Nanobody variants against a bacterial ArsR family transcriptional regulator

Target, an ArsR family regulator: MKKSAVVAALGALAQETRLDIFRLLVQRGPEGLAAGEIAERLHLPSATLSFHLAQLKHAGLATARRESRSIIYSADFTTTAALVSYLTENCCRGRPDLCLPSVVRPRHHQPAHGDRASRQRTAGGVN

Starting nanobody: QLQLVESGGGLVQPGGSLRLSCEASGFTSSKSESGWYRQAPGKQRELVAYINSGGLTDYADSVKGRFTISRDNAKNTVYLQMNSLRPEDTAIYYCAKLVRPSSGGYKSYWGKGTPVTVSS

Predicted complex (target, then binder):
Amino acid sequence: MKKSAVVAALGALAQETRLDIFRLLVQRGPEGLAAGEIAERLHLPSATLSFHLAQLKHAGLATARRESRSIIYSADFTTTAALVSYLTENCCRGRPDLCLPSVVRPRHHQPAHGDRASRQRTAGGVN
Amino acid sequence: QLQLVESGGGLVQPGGSLRLSCEASGFTSSKSESGWYRQAPGKQRELVAYINSGGLTDYADSVKGRFTISRDNAKNTVYLQMNSLRPEDTAIYYCAKLVRPSSGGYKSYWGKGTPVTVSS
Repeated sequence: MKKSAVVAALGALAQETRLDIFRLLVQRGPEGLAAGEIAERLHLPSATLSFHLAQLKHAGLATARRESRSIIYSADFTTTAALVSYLTENCCRGRPDLCLPSVVRPRHHQPAHGDRASRQRTAGGVN
Repeated sequence: QLQLVESGGGLVQPGGSLRLSCEASGFTSSKSESGWYRQAPGKQRELVAYINSGGLTDYADSVKGRFTISRDNAKNTVYLQMNSLRPEDTAIYYCAKLVRPSSGGYKSYWGKGTPVTVSS
């Protein structure tokens, strides 16, 4: 992915409403959503949604396809993956835990902790 | 009471300029996003200029380079400077604010619109 394309994609996501739309499309997956379904879920005016979808498409973050009389939008997962790869390039070589901090506990063995009961991990305890 | 009032519309010749104002009352000015929309007869309403809560601006391709959105938070007012006006810019112009007062969804508030006619 070229640096100019990365800057364009980040620029498109640097807007709260576009970020909400993009995250909804990512969560939906390749099936996508009709514009009316996106507007209903987010309570967006149709003109506002149309504007932001066009910006996401222009930046390569969303695609549209026609199904019957509907236009279905989905995230561009190839572009999304390439964007994440660009941002995390070289981080994974040194310290992947710094860029992808998904681990609440170290995967290193901690067989006998001195404190096993009083250390609640509620701040990192996800559902 | 939450209100948006547009002003500054009118009749102008092609190549002319107008400045639209949208005065808001009853809103938390720093937490909202604002936009200028237009609707010509027989057409769907379209967003032409947008300003987010952080002050970043965005434009429809049809107006980019000619229209400028700006905000004065002290006056709770959003402006649209329209330069190099064309007959195809003829429409009723609406301002809107989007706020997130509840979980999961935006709330939109609309002005009544101000007509703009570009004609020789």

The site spans two stretches of the target: G11 to D20, which includes the charged E16, R18 and D20, and L42 to Q55, which offers the nonpolar surfaces of L44, P45 and F51. The nanobody meets them with all three CDRs and with framework residues Y37, L47 and W110. Numbering is sequential along each chain and follows no antibody scheme.

All structures and outcomes here are model predictions, plausible but untested by experiment. Each mutant is compared with the parent sequence, the best design up to that point.

1. The replacements are D to N at position 58 in CDR2 and S to D at position 108 in CDR3. D58 forms a salt bridge with target R18 and lies against F51, while S108 rests on target P45. Predicted binding is reduced. The model cannot place this mutant reliably; losing the charge facing R18 is a plausible cause, but D108 may contribute.

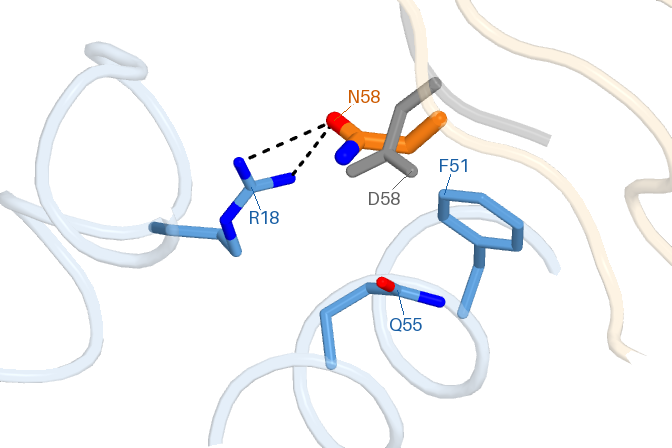
D to N at position 58, with the old side chain gray, the new one orange and target R18, F51 and Q55 blue. The close-ups each come from a single predicted structure, whose polar contacts are dashed; some don't hold up in repeat predictions, and the text doesn't count them.

2. This mutant combines D to H at position 58 with Y to V at position 59. Next to the salt-bridging D58, Y59 only grazes target F51 and Q55. The pair is predicted to bind much more weakly. No dependable structure emerges, though histidine would be a poor substitute for a carboxylate beside arginine.

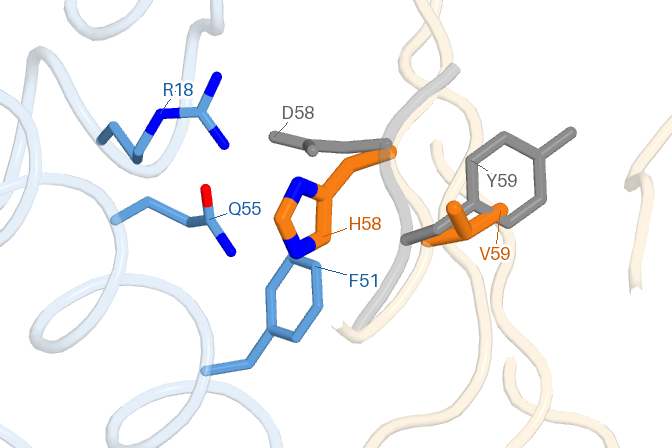
D to H at position 58 and Y to V at position 59, overlaid on the parent's pose near target R18, F51 and Q55.

3. In CDR2, N to G at position 52 removes a side chain that sits against target Q15. Predicted binding is improved, and G52 joins the parent sequence. The glycine itself hardly reaches Q15 and E16, but binder S53 now hydrogen bonds to E16, and binder E33 settles against that same residue. Removing the side chain probably lets its neighbors approach more closely.

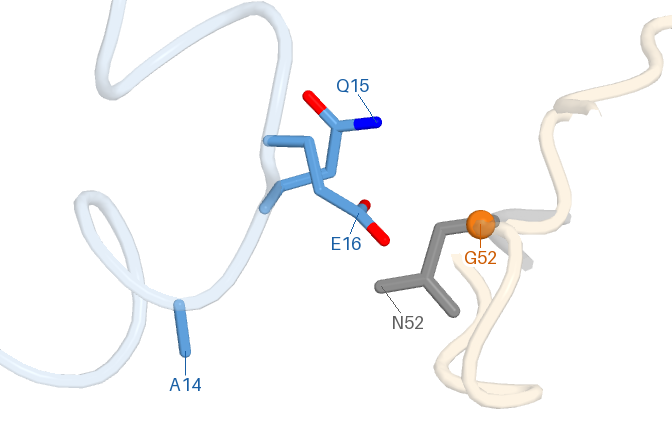
N to G at position 52, with target A14, Q15 and E16.

4. Next is L to T at position 98, a CDR3 residue in light contact with target L44 and T48. The mutant is predicted to bind far worse. Its placement is uncertain, and such slight contacts do not explain the loss. The leucine may support the CDR3 conformation in a way that a small, polar threonine cannot.

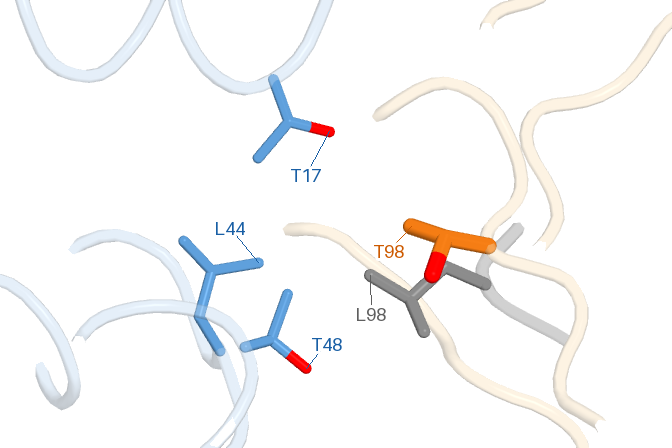
L to T at position 98, with target T17, L44 and T48.

5. E to D at position 33 shortens a CDR1 side chain that hydrogen bonds to target Q15 and T17 and lies against the similarly charged E16. Predicted binding is essentially unchanged, so the parent keeps E33. Aspartate holds both hydrogen bonds while withdrawing from E16, perhaps trading a little packing for less repulsion.

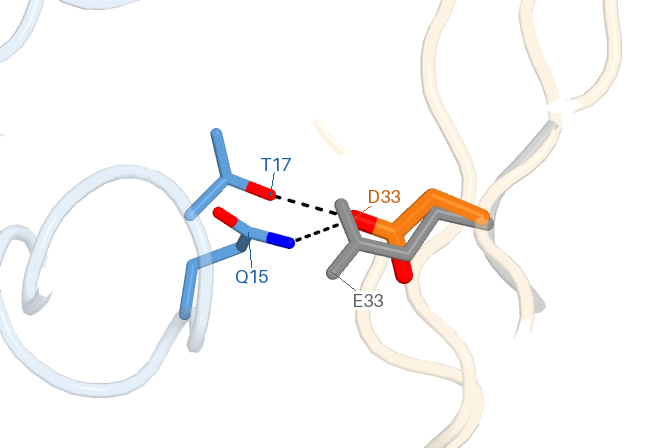
E to D at position 33 beside target Q15 and T17, with the parent overlaid on the mutant's pose.

6. L to F at position 98 enlarges the side chain that skims target L44 and T48. Predicted binding is greatly reduced, and the model finds no convincing arrangement. Since both a smaller and a larger residue fare badly, leucine's particular shape seems to matter more than hydrophobicity alone.

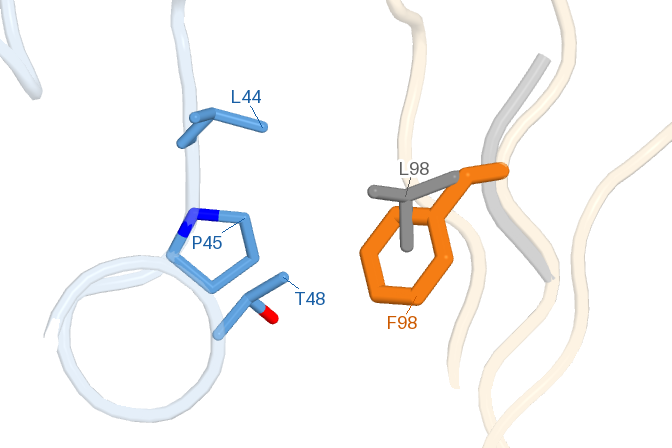
L to F at position 98, superposed on the parent's pose with target L44, P45 and T48.

7. Here D to Y at position 58 accompanies Y to F at position 106. D58 pairs with target R18. Y106, in CDR3, hydrogen bonds to target T17 and D20, leans on T17 and L44, and makes a main-chain hydrogen bond with the L42 backbone. This mutant is predicted to bind much worse. Its geometry is unresolved, but each replacement removes a polar group with a target partner, so either could be responsible.

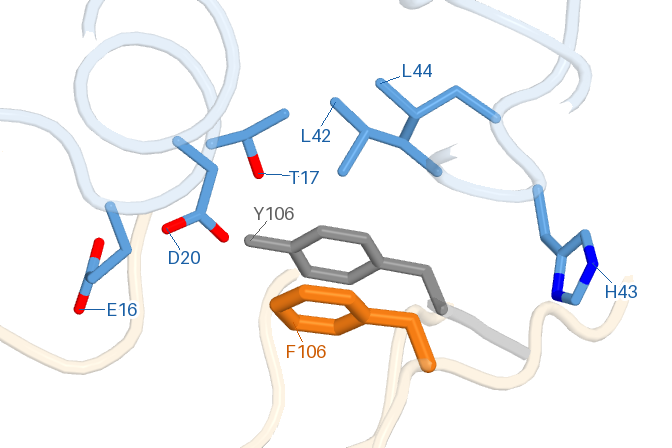
Y to F at position 106, overlaid on the parent's pose near target T17, D20, L42 and L44.

8. L to R at position 56 changes a CDR2 residue that rests on target A14. The mutant is predicted to bind more tightly and becomes the parent sequence. Arginine keeps the A14 contact and extends along G11, hydrogen bonding to its backbone. That added reach appears to outweigh both the nearby positive charge of target R18 and the loss of packing between binder E33 and target E16.

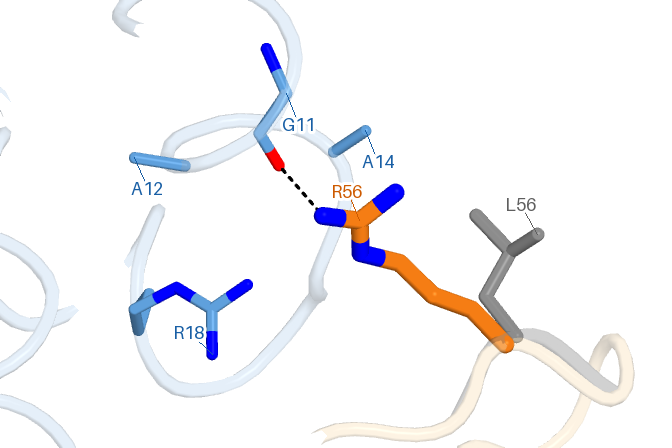
L to R at position 56, with target G11, A12, A14 and R18.

9. E to R at position 33 comes with R to K at position 100. E33 hydrogen bonds to target Q15 and T17. R100 in CDR3, initially paired with target D20, only brushes E16 in this parent. Predicted binding falls sharply, with no trustworthy complex to inspect. Although arginine might seem suited to the neighboring E16, it cannot accept hydrogen bonds as glutamate does, which may be the larger problem.

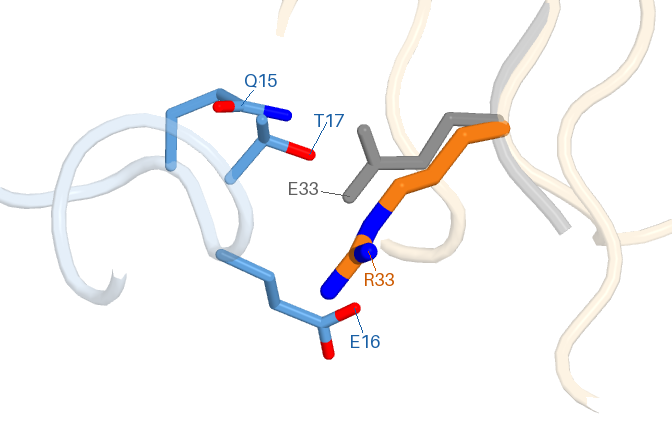
E to R at position 33, set on the parent's pose with target Q15, E16 and T17.

10. The replacements are E to V at position 33 and Y to R at position 59. E33 engages target Q15 and T17, and the Y59 backbone now hydrogen bonds to target Q55. The mutant is predicted to bind far more weakly. The model leaves its orientation in doubt. Valine cannot reproduce the carboxylate's bonds, whereas arginine could in principle keep a backbone contact, so position 33 is the likelier culprit.

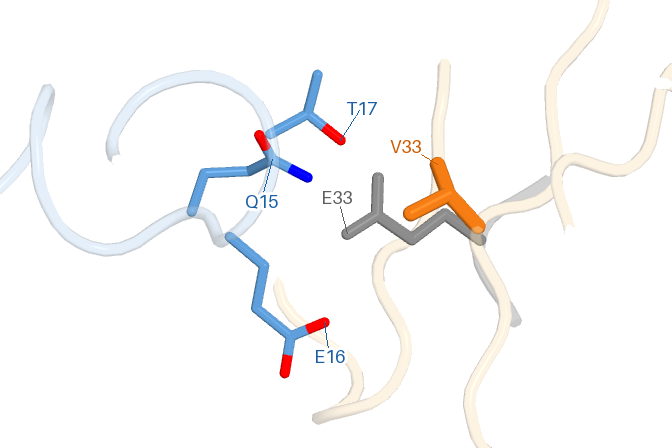
E to V at position 33, overlaid on the parent's pose with target Q15, E16 and T17.

11. E to Y at position 33 is paired with Y to F at position 106. Both original residues touch target T17, with E33 also bonding to Q15 and Y106 to D20. Predicted binding is much reduced, and no reliable docking results. A bulky ring may fit poorly at 33, and phenylalanine has no side-chain donor for D20, but the two effects cannot be separated.

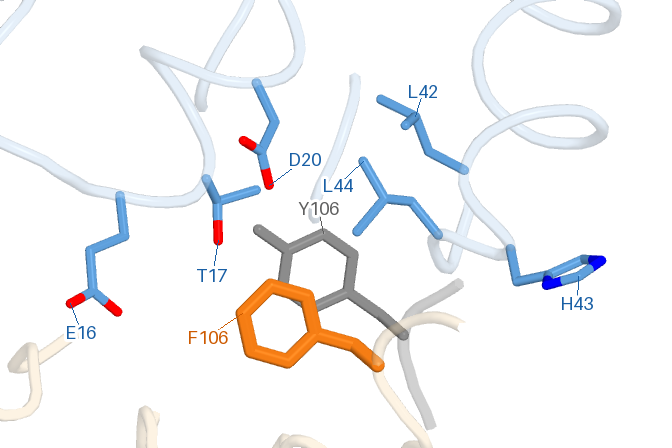
Y to F at position 106, superposed on the parent's pose beside target T17, D20 and L44.

12. This mutant carries G to R at position 52 and Y to H at position 106. G52 just reaches target Q15, while Y106 lies across target T17, D20 and L44. It is predicted to bind far worse than the parent. The new contacts are uncertain; arginine may obstruct the close approach that glycine allows, and histidine may be too short to stand in for tyrosine.

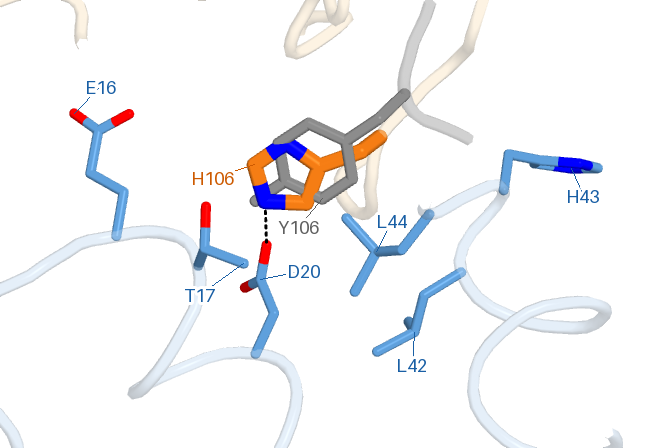
Y to H at position 106, with target T17, D20, L42 and L44.

13. G to L at position 104 adds a side chain to a CDR3 residue with no consistent target contact. Predicted binding stays about the same, and G104 is retained. The L104 backbone hydrogen bonds to target H43, and binder Y50 picks up target T48, yet these additions bring no evident net benefit.

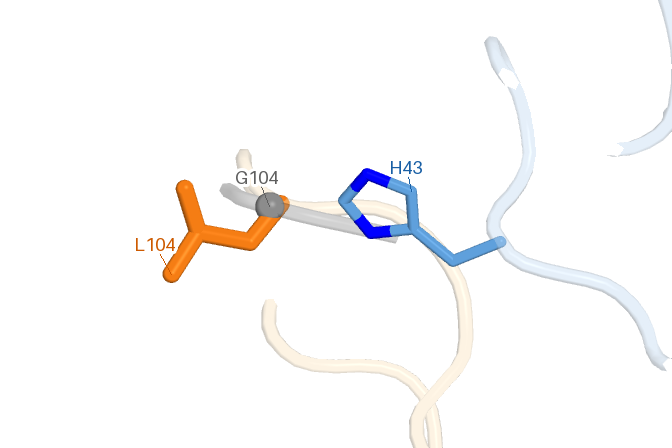
G to L at position 104, with target H43.

14. D to T at position 58 alters only the residue that pairs with target R18 and sits against F51. The mutant is predicted to bind much more weakly. Although it cannot be positioned with confidence, this single replacement shows that position 58 matters in its own right. Loss of the negative charge would fit this result and those of the mutants containing N58, H58 and Y58.

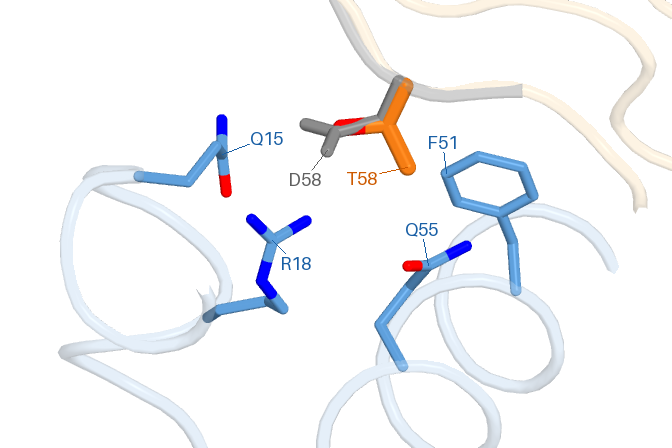
D to T at position 58, overlaid on the parent's pose with target Q15, R18, F51 and Q55.

15. Y to D at position 59 is combined with G to R at position 104. Y59 bonds to target Q55 through its backbone, and G104 has no regular partner. There is little change in predicted binding, so neither is carried forward. D59 only grazes F51 and Q55, while the R104 backbone bonds to target H43, and binder Y50 and A60 meet target T48 and F51, respectively. Gains and losses may cancel.

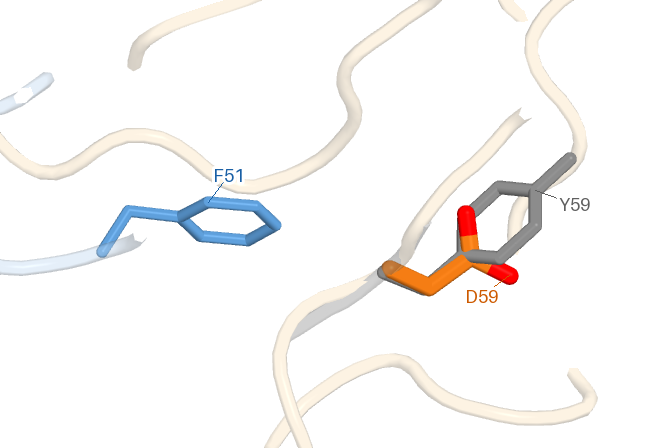
Y to D at position 59, with target F51.

16. The replacements are Y to S at position 50 and Y to W at position 106. Y50, in CDR2, lies against target Q15, F51 and H52, while Y106 covers target T17, D20 and L44. The mutant is predicted to bind better, and both replacements enter the parent sequence. W106 preserves the hydrogen bonds to D20 and the L42 backbone and spreads over E16, T17, L42 and L44; S50 retains only F51. Binder E33 gains a hydrogen bond to target H52 and no longer lies close to E16. Binder K31 meets E16 and binder L98 meets T48, although S53 loses its bond to E16. Plausibly the indole offers more surface while remaining a donor, and serine opens E33's path to H52, but neither can be credited alone.

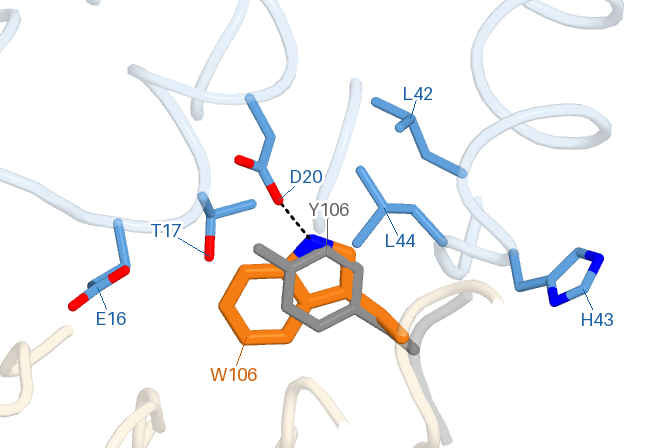
Y to W at position 106, with target E16, T17, D20, L42 and L44.

17. R to K at position 100 exchanges a residue that, in this parent, again forms a salt bridge with target D20. Predicted binding is effectively unchanged, and R100 stays. Lysine makes the same salt bridge, suggesting that either positive side chain serves. This also points toward R33 as the trouble in mutant 9, though that parent differs.

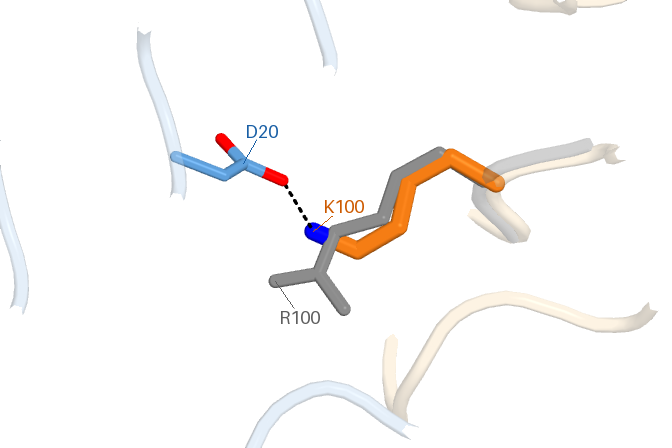
R to K at position 100, with target D20.

The best design carries S50, G52, R56 and W106. It has a confidently modelled interface and is predicted to bind far more tightly than the starting nanobody.

Its sequence: QLQLVESGGGLVQPGGSLRLSCEASGFTSSKSESGWYRQAPGKQRELVASIGSGGRTDYADSVKGRFTISRDNAKNTVYLQMNSLRPEDTAIYYCAKLVRPSSGGWKSYWGKGTPVTVSS

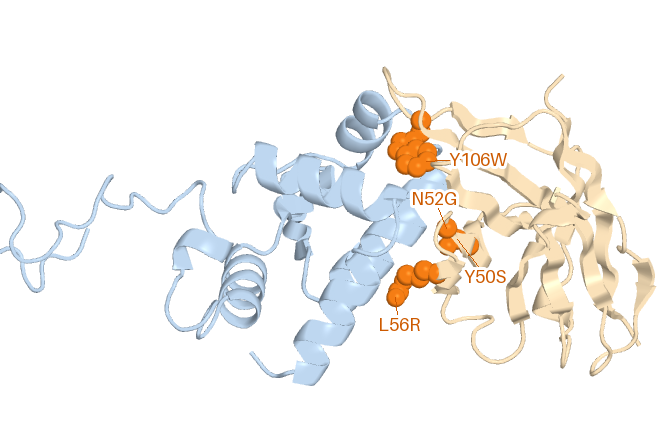
The final complex, with the target pale blue, the nanobody pale orange and side chains that differ from the start as orange spheres.

Against this target, the predictions favor two acidic anchors on the binder: aspartate at 58 facing target R18, and a carboxylate at 33 accepting hydrogen bonds from target Q15 and T17. Target D20 is best served by a positive residue at 100 and an aromatic hydrogen-bond donor at 106, preferably tryptophan together with serine at 50. Glycine is favored at 52, arginine at 56 to reach the target's G11 backbone, and leucine at 98. Framework Y37, L47 and W110 cover the target's P45, A47, T48 and F51, though no mutant tests them.

Binder positions 59 and 104 look tolerant. The predictions argue against removing either acidic anchor or changing the shape of L98 and, less certainly because they appear only in double mutants, against phenylalanine or histidine at 106 and a bulky residue at 52.